# Reading a minibinder's interface with DinB

The target is the putative damage-inducible protein DinB from Acidobacteriaceae: MNTPSLTAEDLLAWNDATAESWHALASEHPSLLQIPCDIHNSTTVGQLLQHIVAAELRYAERLSDAPATDYASIPFATADEIFATHRRALEILKNLFQNPEFDWNREIEFPTLTAGKRRATRKAVFQHALLHSIRHYAQLATLARQHGIRPAPSDYLLLASSPA

The starting design is an 82-residue minibinder: SDDIFNEDEDYSFVLGLPVKPEGSDEEIKVDIAILKMYSAEDGEDYWMVFYFYEDGTISLATFDTKEDAKAEVISFIEKAQN

Predicted complex (target, then binder):
Amino acid sequence: MNTPSLTAEDLLAWNDATAESWHALASEHPSLLQIPCDIHNSTTVGQLLQHIVAAELRYAERLSDAPATDYASIPFATADEIFATHRRALEILKNLFQNPEFDWNREIEFPTLTAGKRRATRKAVFQHALLHSIRHYAQLATLARQHGIRPAPSDYLLLASSPA
Amino acid sequence: SDDIFNEDEDYSFVLGLPVKPEGSDEEIKVDIAILKMYSAEDGEDYWMVFYFYEDGTISLATFDTKEDAKAEVISFIEKAQN
């Protein structure tokens, strides 16, 4: 198979660039946070963004064996509050990635809503946390466009290209 | 809820698929994801397939439809397991 490839660093950078783009968009258009949605029990875009960054933080905490932040305590009233949580998660993940003693092949347990406890390697959990965010940002892009708010290009092509 | 293995319309995931690369006796594990994406530049949806290899490399491909993305994954599995 002759396909393009990424590194874990590329995927993390893609996630961060996407989050920064949405931080800027939500700051420019505060009304974005009030747009209705019905995705994963979120009733507004602001709640969906909370879900994205809360999942990032809580998976980062689980990977680092840290106590999980209470979901209900994660603020989402403003763009700055939402993406402060993202930056906390990102810092944890970057530190784990740069730690040569961190065993990515070690399995961990985690609860699920519908399938009971599951086991996966730390590597798999890291990969899923990033893909979970990316897929929700794709949903958000569709919702924002439907409401006349155009998201900035922050898709894969932006990460795969270099500044001229 | 934070169910990382949840499959829905926009997202499908396979963990730890045993595959045997062509010309190799060694079996490896691959994680595979299919995600619905949106192109802000084109204003259109598209689908991505991710392959996560044991050595840490990530391969990807893009498709206009979910059916084409699923067909790619099926083809990969059939070829890699023979």

The site covers the target's N-terminal stretch and W14, a helical face running from K123 to R145, and the region just beyond. The binder meets it mainly with β-strands.

All structures and binding effects here are model predictions, and experiments might show otherwise. Substitutions are always in the binder, and each variant is compared with the incumbent, the best design so far.

## An outlying loop and strand 4

Is E to D at position 27 predicted to be affinity-enhancing, affinity-reducing or neutral? E27, in a loop, makes no lasting contact with the target.

Prediction: Neutral. D27 also stays clear, so shortening the acid probably matters little. The starting design remains the incumbent.

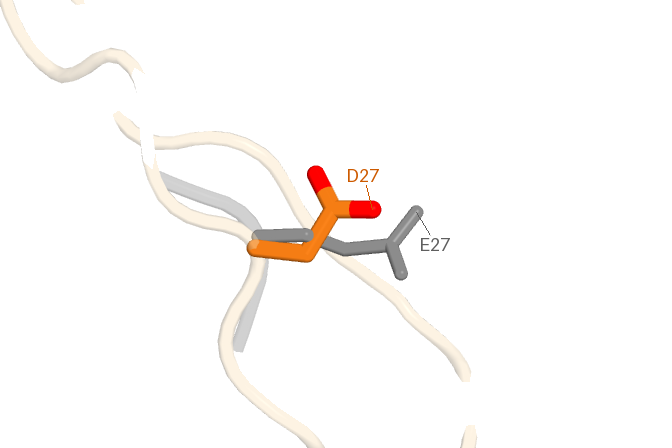
E to D at position 27, with no target residue near enough to draw; close-ups show old side chains in gray, new ones in orange and target residues in blue. These views use one predicted model apiece and draw its polar contacts as dashes; the text counts only contacts that most of the models share.

Does L to K at position 35 do anything to predicted binding? L35, on strand 4, rests against the target's L131, I134 and R135.

Prediction: Yes, it weakens it, and no reliable pose emerges. Lysine likely puts a positive charge on a greasy patch beside an arginine. L35 stays.

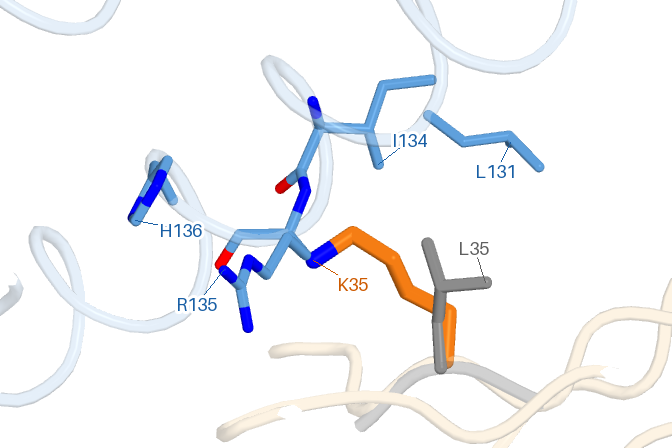
L to K at position 35, overlaid on the earlier pose near target L131, I134 and R135.

Does M to N at position 37 impair predicted binding? M37, on the same strand, lies against the target's W14 and I134.

Prediction: No, it greatly improves it. N37 hydrogen-bonds to the target's S154, including its backbone. The backbones of binder Y38 and A40 now bond to target S154 and D155, and binder D45 forms a salt bridge with target R145, which loses its hydrogen bond to Y38. A short amide seems to secure this target loop as methionine cannot. This variant becomes the incumbent.

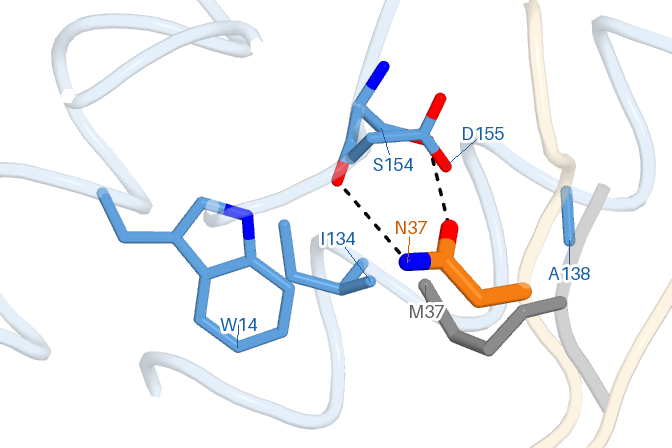
M to N at position 37, with target W14, I134, S154 and D155.

## The central sheet and its neighboring loops

Do D to T at position 10, F to Q at 13 and S to I at 59 together enhance predicted affinity, reduce it or leave it alone? D10 grazes the target's R135 and Q139, F13 lies on its Q127 and H128, and S59 brushes its T3 and P4.

Prediction: Affinity-reducing, so none is kept. T10 remains marginal and I59 settles against target T3 and S5, but Q13 loses contact, and two hydrogen bonds to the S154 loop disappear. The missing ring may matter, though the three effects cannot be separated.

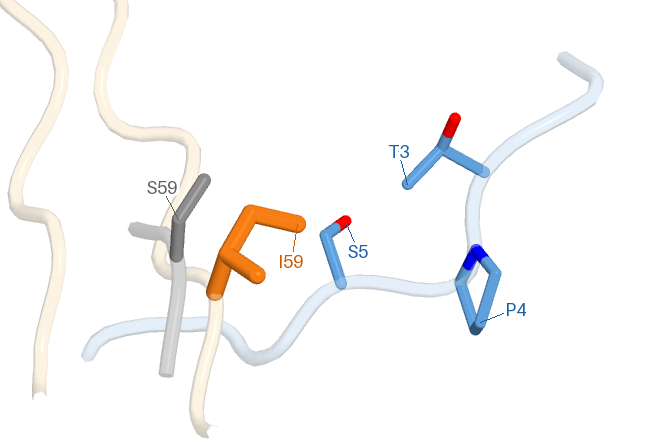
S to I at position 59, with target T3, P4 and S5.

Do Y to F at position 11, L to I at 35 and F to N at 50 change predicted binding? All three original residues touch the target's L131. Y11 also hydrogen-bonds to its H128, and F50 reaches its L11 and W14.

Prediction: Yes, they weaken it severely and are dropped. No dependable pose is found. The lost hydroxyl, altered branching or lost ring could each disturb the packing around L131.

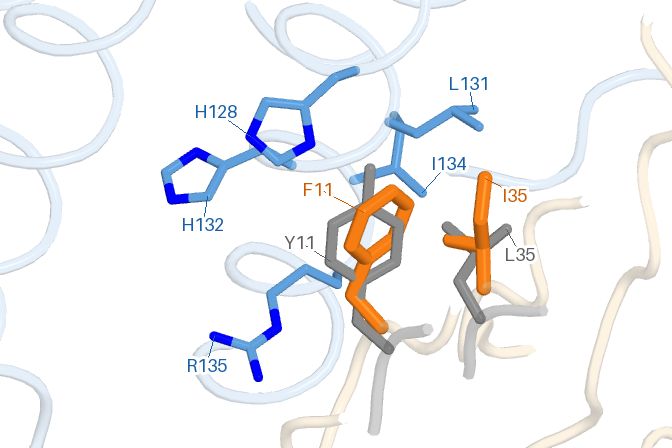
Y to F at position 11 and L to I at 35, overlaid on the earlier pose near target H128, L131 and R135.

Does D to H at position 10 impair predicted binding? This loop aspartate only skims the target's R135 and Q139.

Prediction: Yes, heavily, leaving the pose uncertain. Such light contacts do not explain the loss, though a negative charge near R135 may be useful. D10 stays.

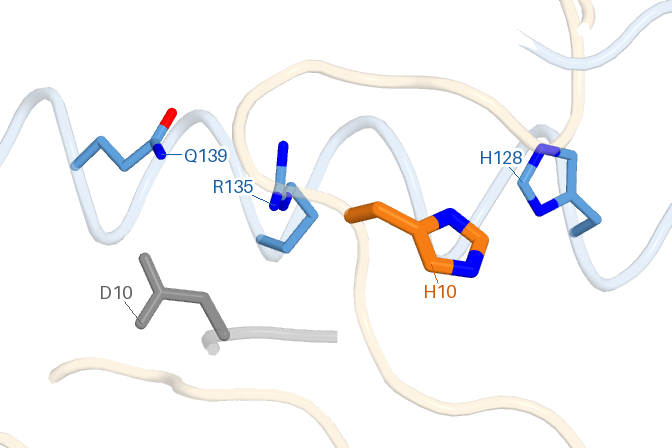
D to H at position 10, overlaid on the earlier pose near target H128, R135 and Q139.

How would you classify the predicted effect of A to D at position 40, D to R at 45 and F to A at 50? A40 touches the target's P153 and D155, D45 pairs with its R145, and F50 covers its L11, W14 and L131.

Prediction: Strongly affinity-reducing, with no credible pose, and the incumbent stands. Possible causes include like charges meeting at target D155 and R145, and a cavity where the ring sat.

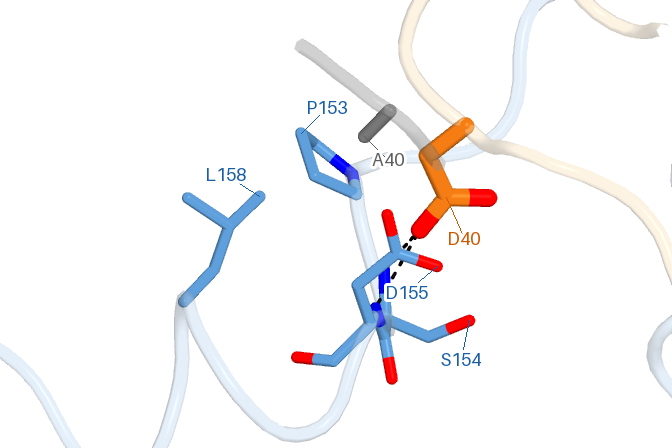
A to D at position 40, with target P153, S154, D155 and L158.

Does D to H at position 31 do anything to predicted binding? D31, on strand 4, just reaches the target's A124 and Q127.

Prediction: Yes, it weakens it. H31 makes no stable contact and the binder shifts. Despite new contacts elsewhere, Y11 and F13 both leave target H128, which may account for the loss. D31 stays.

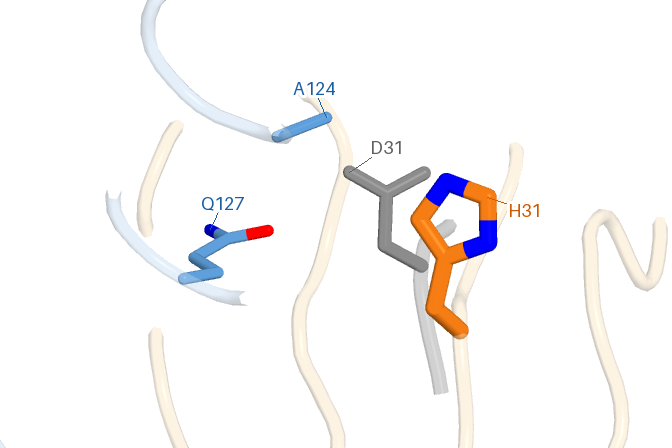
D to H at position 31, with target A124 and Q127.

Do F to M at position 13, L to N at 15 and Y to F at 38 impair predicted binding? F13 contacts the target's Q127 and H128, L15 skirts its R119, A120 and A124, and Y38 lies along its A141, R145 and P151.

Prediction: Yes, badly, and all are discarded. M13 keeps only Q127, N15 grazes A124, and F38 trades P151 for A138. The pose moves, breaking binder A40's contacts and D45's salt bridge. Both ends of the interface seem loosened, with no single substitution clearly responsible.

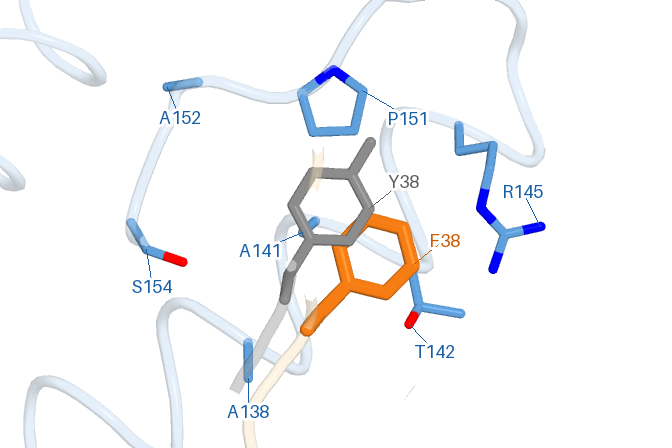
Y to F at position 38, with target A138, A141, R145 and P151.

Are L to Y at position 35, D to W at 45 and F to A at 52 collectively predicted to be enhancing, reducing or neutral? L35 and F52 share the target's L131, and D45 pairs with its R145.

Prediction: Sharply affinity-reducing, without a trustworthy pose. Crowding at 35, a lost salt bridge at 45 and a gap at 52 are all plausible causes. The incumbent holds.

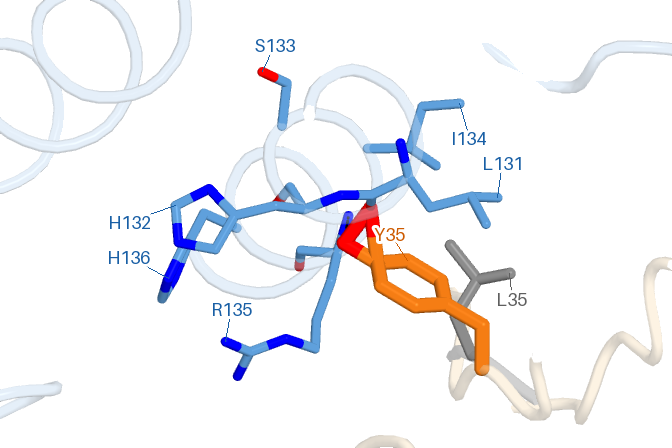
L to Y at position 35, with target L131, I134 and R135.

## Outer strands and adjoining surfaces

Do T to V at position 57, I to L at 58 and A to D at 61 affect predicted binding? On strand 6, I58 pairs backbones with the target's L6 and touches its L6 and T7. T57 and A61 lightly brush the target's N-terminal stretch.

Prediction: Yes, they weaken it greatly and are not kept. No pose is convincing. Leucine and aspartate favor strands less than isoleucine does, so the pairing may suffer, but the cause is unresolved.

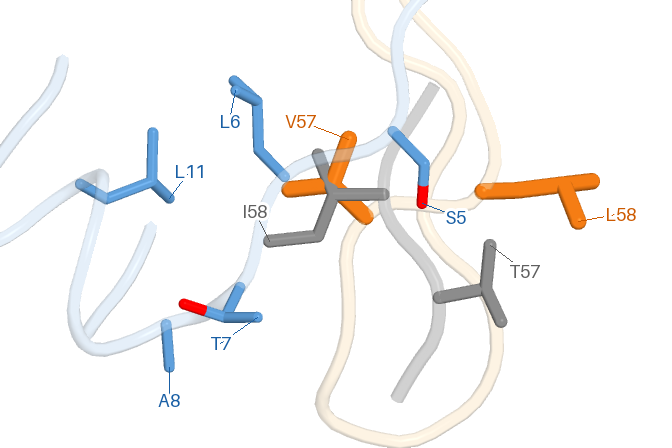
I to L at position 58 and T to V at 57, overlaid on the earlier pose near target S5, L6 and T7.

Does D to L at position 8 impair predicted binding? D8, on strand 1, forms a salt bridge with the target's R135.

Prediction: Yes, severely. L8 merely grazes target H128. Binder D10 takes over the salt bridge, but Y11 loses its hydrogen bond to H128 and F13 its packing there. The acid at 8 probably helps position this region, and it stays.

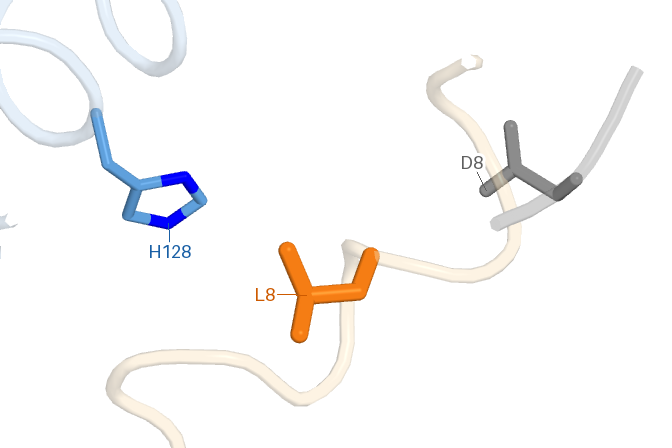
D to L at position 8, with the old binder overlaid on the new pose near target H128.

Is A to S at position 61 predicted to enhance affinity, reduce it or be neutral? A61 hardly reaches the target's T3.

Prediction: Affinity-reducing. S61 has no persistent contact, and so small a change in contacts leaves the result unexplained. A61 stays.

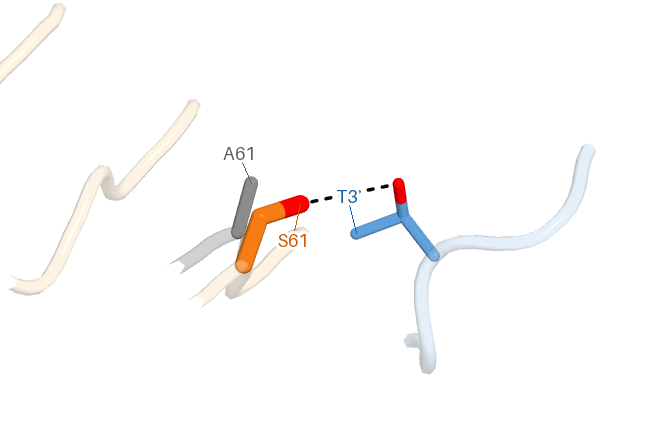
A to S at position 61, with target T3.

Does F to W at position 50 do anything to predicted binding? F50, on strand 5, nestles among the target's L11, W14 and L131.

Prediction: Yes, it weakens it drastically, and no reliable pose remains. Tryptophan may be too large. The variants carrying asparagine or alanine here also fare poorly, consistent with a snug fit, though they include other substitutions. F50 stays.

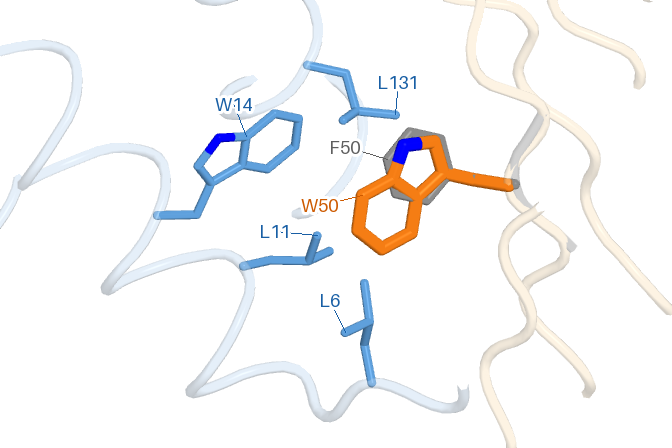
F to W at position 50, overlaid on the earlier pose near target L11, W14 and L131.

Does N to F at position 6 impair predicted binding? N6, on strand 1, has no regular partner on the target.

Prediction: No, it improves it greatly. F6 lies against target H128, binder F5 now contacts target A120 and H128, and binder D8 packs against target R135, although A40 loses its backbone bond. The ring seems to draw strand 1 onto the target, widening the interface. This is the new incumbent.

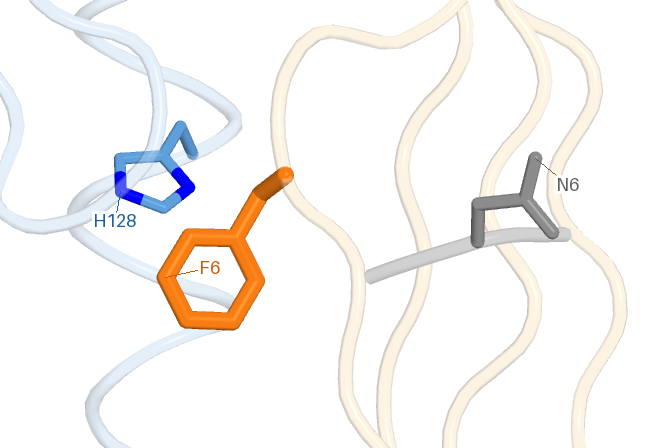
N to F at position 6, with the old binder overlaid on the new pose near target H128.

Is A to Y at position 40 predicted to be affinity-enhancing, affinity-reducing or neutral? In the incumbent, this loop alanine touches the target's P153.

Prediction: Neutral. Y40 hydrogen-bonds to target R150 and D155 and spreads over P151, P153 and L158, while binder L15 leaves target A120. Extra contacts at this rim apparently bring no net gain, so A40 stays.

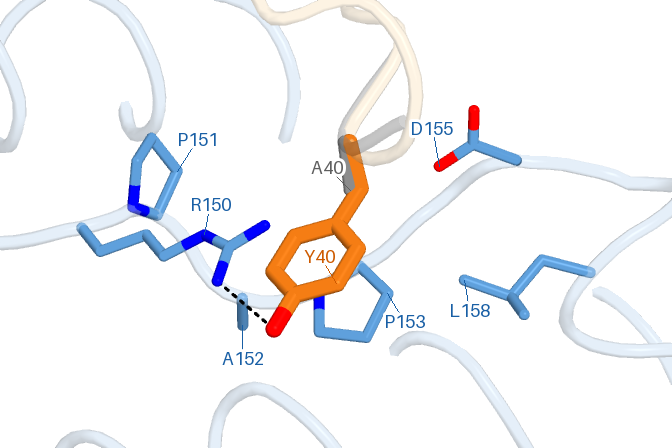
A to Y at position 40, with target R150, P151, P153, D155 and L158.

Do I to W at position 58, S to N at 59 and L to Y at 60 change predicted binding? I58 pairs with the target's L6 backbone, S59 skims its P4, and L60 rests on its L6.

Prediction: Yes, they strengthen it, and all are kept. W58 preserves the pairing, hydrogen-bonds to the target's T7 backbone and reaches its D10, L11 and Y156. N59 bonds to target T3, and Y60 adds contact with Y156. Binder L35 loses some packing, but the larger rings plausibly compensate by spanning the target's two ends. The credit is shared.

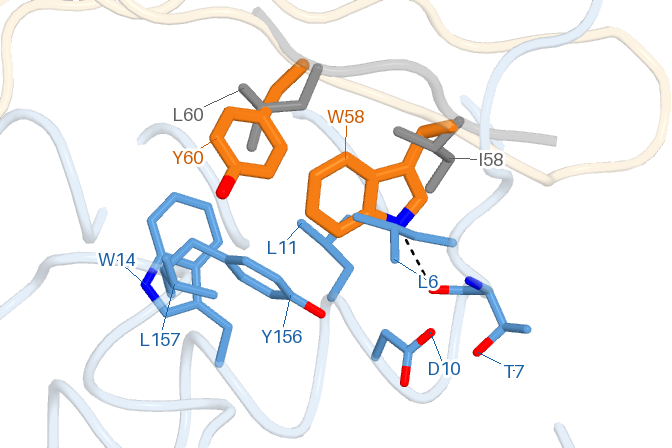
I to W at position 58 and L to Y at 60, with target L6, T7, L11 and Y156.

## The interface as a whole

The best design carries F6, N37, W58, N59 and Y60. It has a confidently modelled interface and is predicted to bind far better than the start.

Its sequence is: SDDIFFEDEDYSFVLGLPVKPEGSDEEIKVDIAILKNYSAEDGEDYWMVFYFYEDGTWNYATFDTKEDAKAEVISFIEKAQN

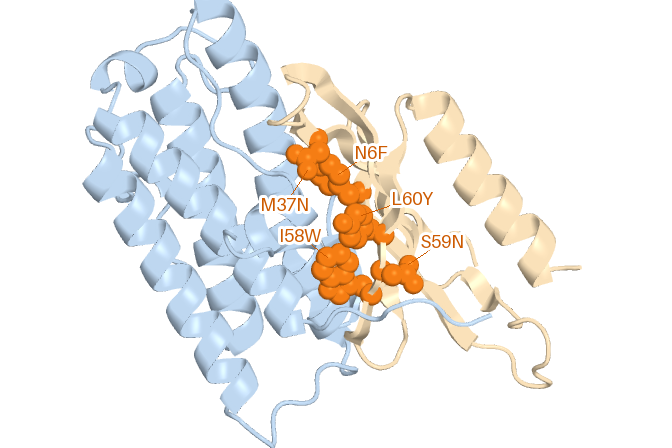
The final complex, with the target pale blue, the binder pale orange and side chains that differ from the start as orange spheres.

The predictions favor a close-fitting hydrophobic center, with binder L35, F50 and F52 on target L131, and M48 and F50 on target W14. Around target H128 they favor aromatic rings at binder positions 5, 6, 11 and 13. Target R135 suits acids at 8 and 10, and R145 pairs with an acid at 45 beside Y38.

At the edges, the predictions favor a short amide at 37 for target S154, and a strand paired with target L6 that carries W58, N59 and Y60 as a set. They disfavor lysine at 35, tryptophan at 50 and removal of either acid near R135. Even lightly contacting positions such as 31 and 61 call for care, since histidine and serine there, respectively, lower predicted affinity.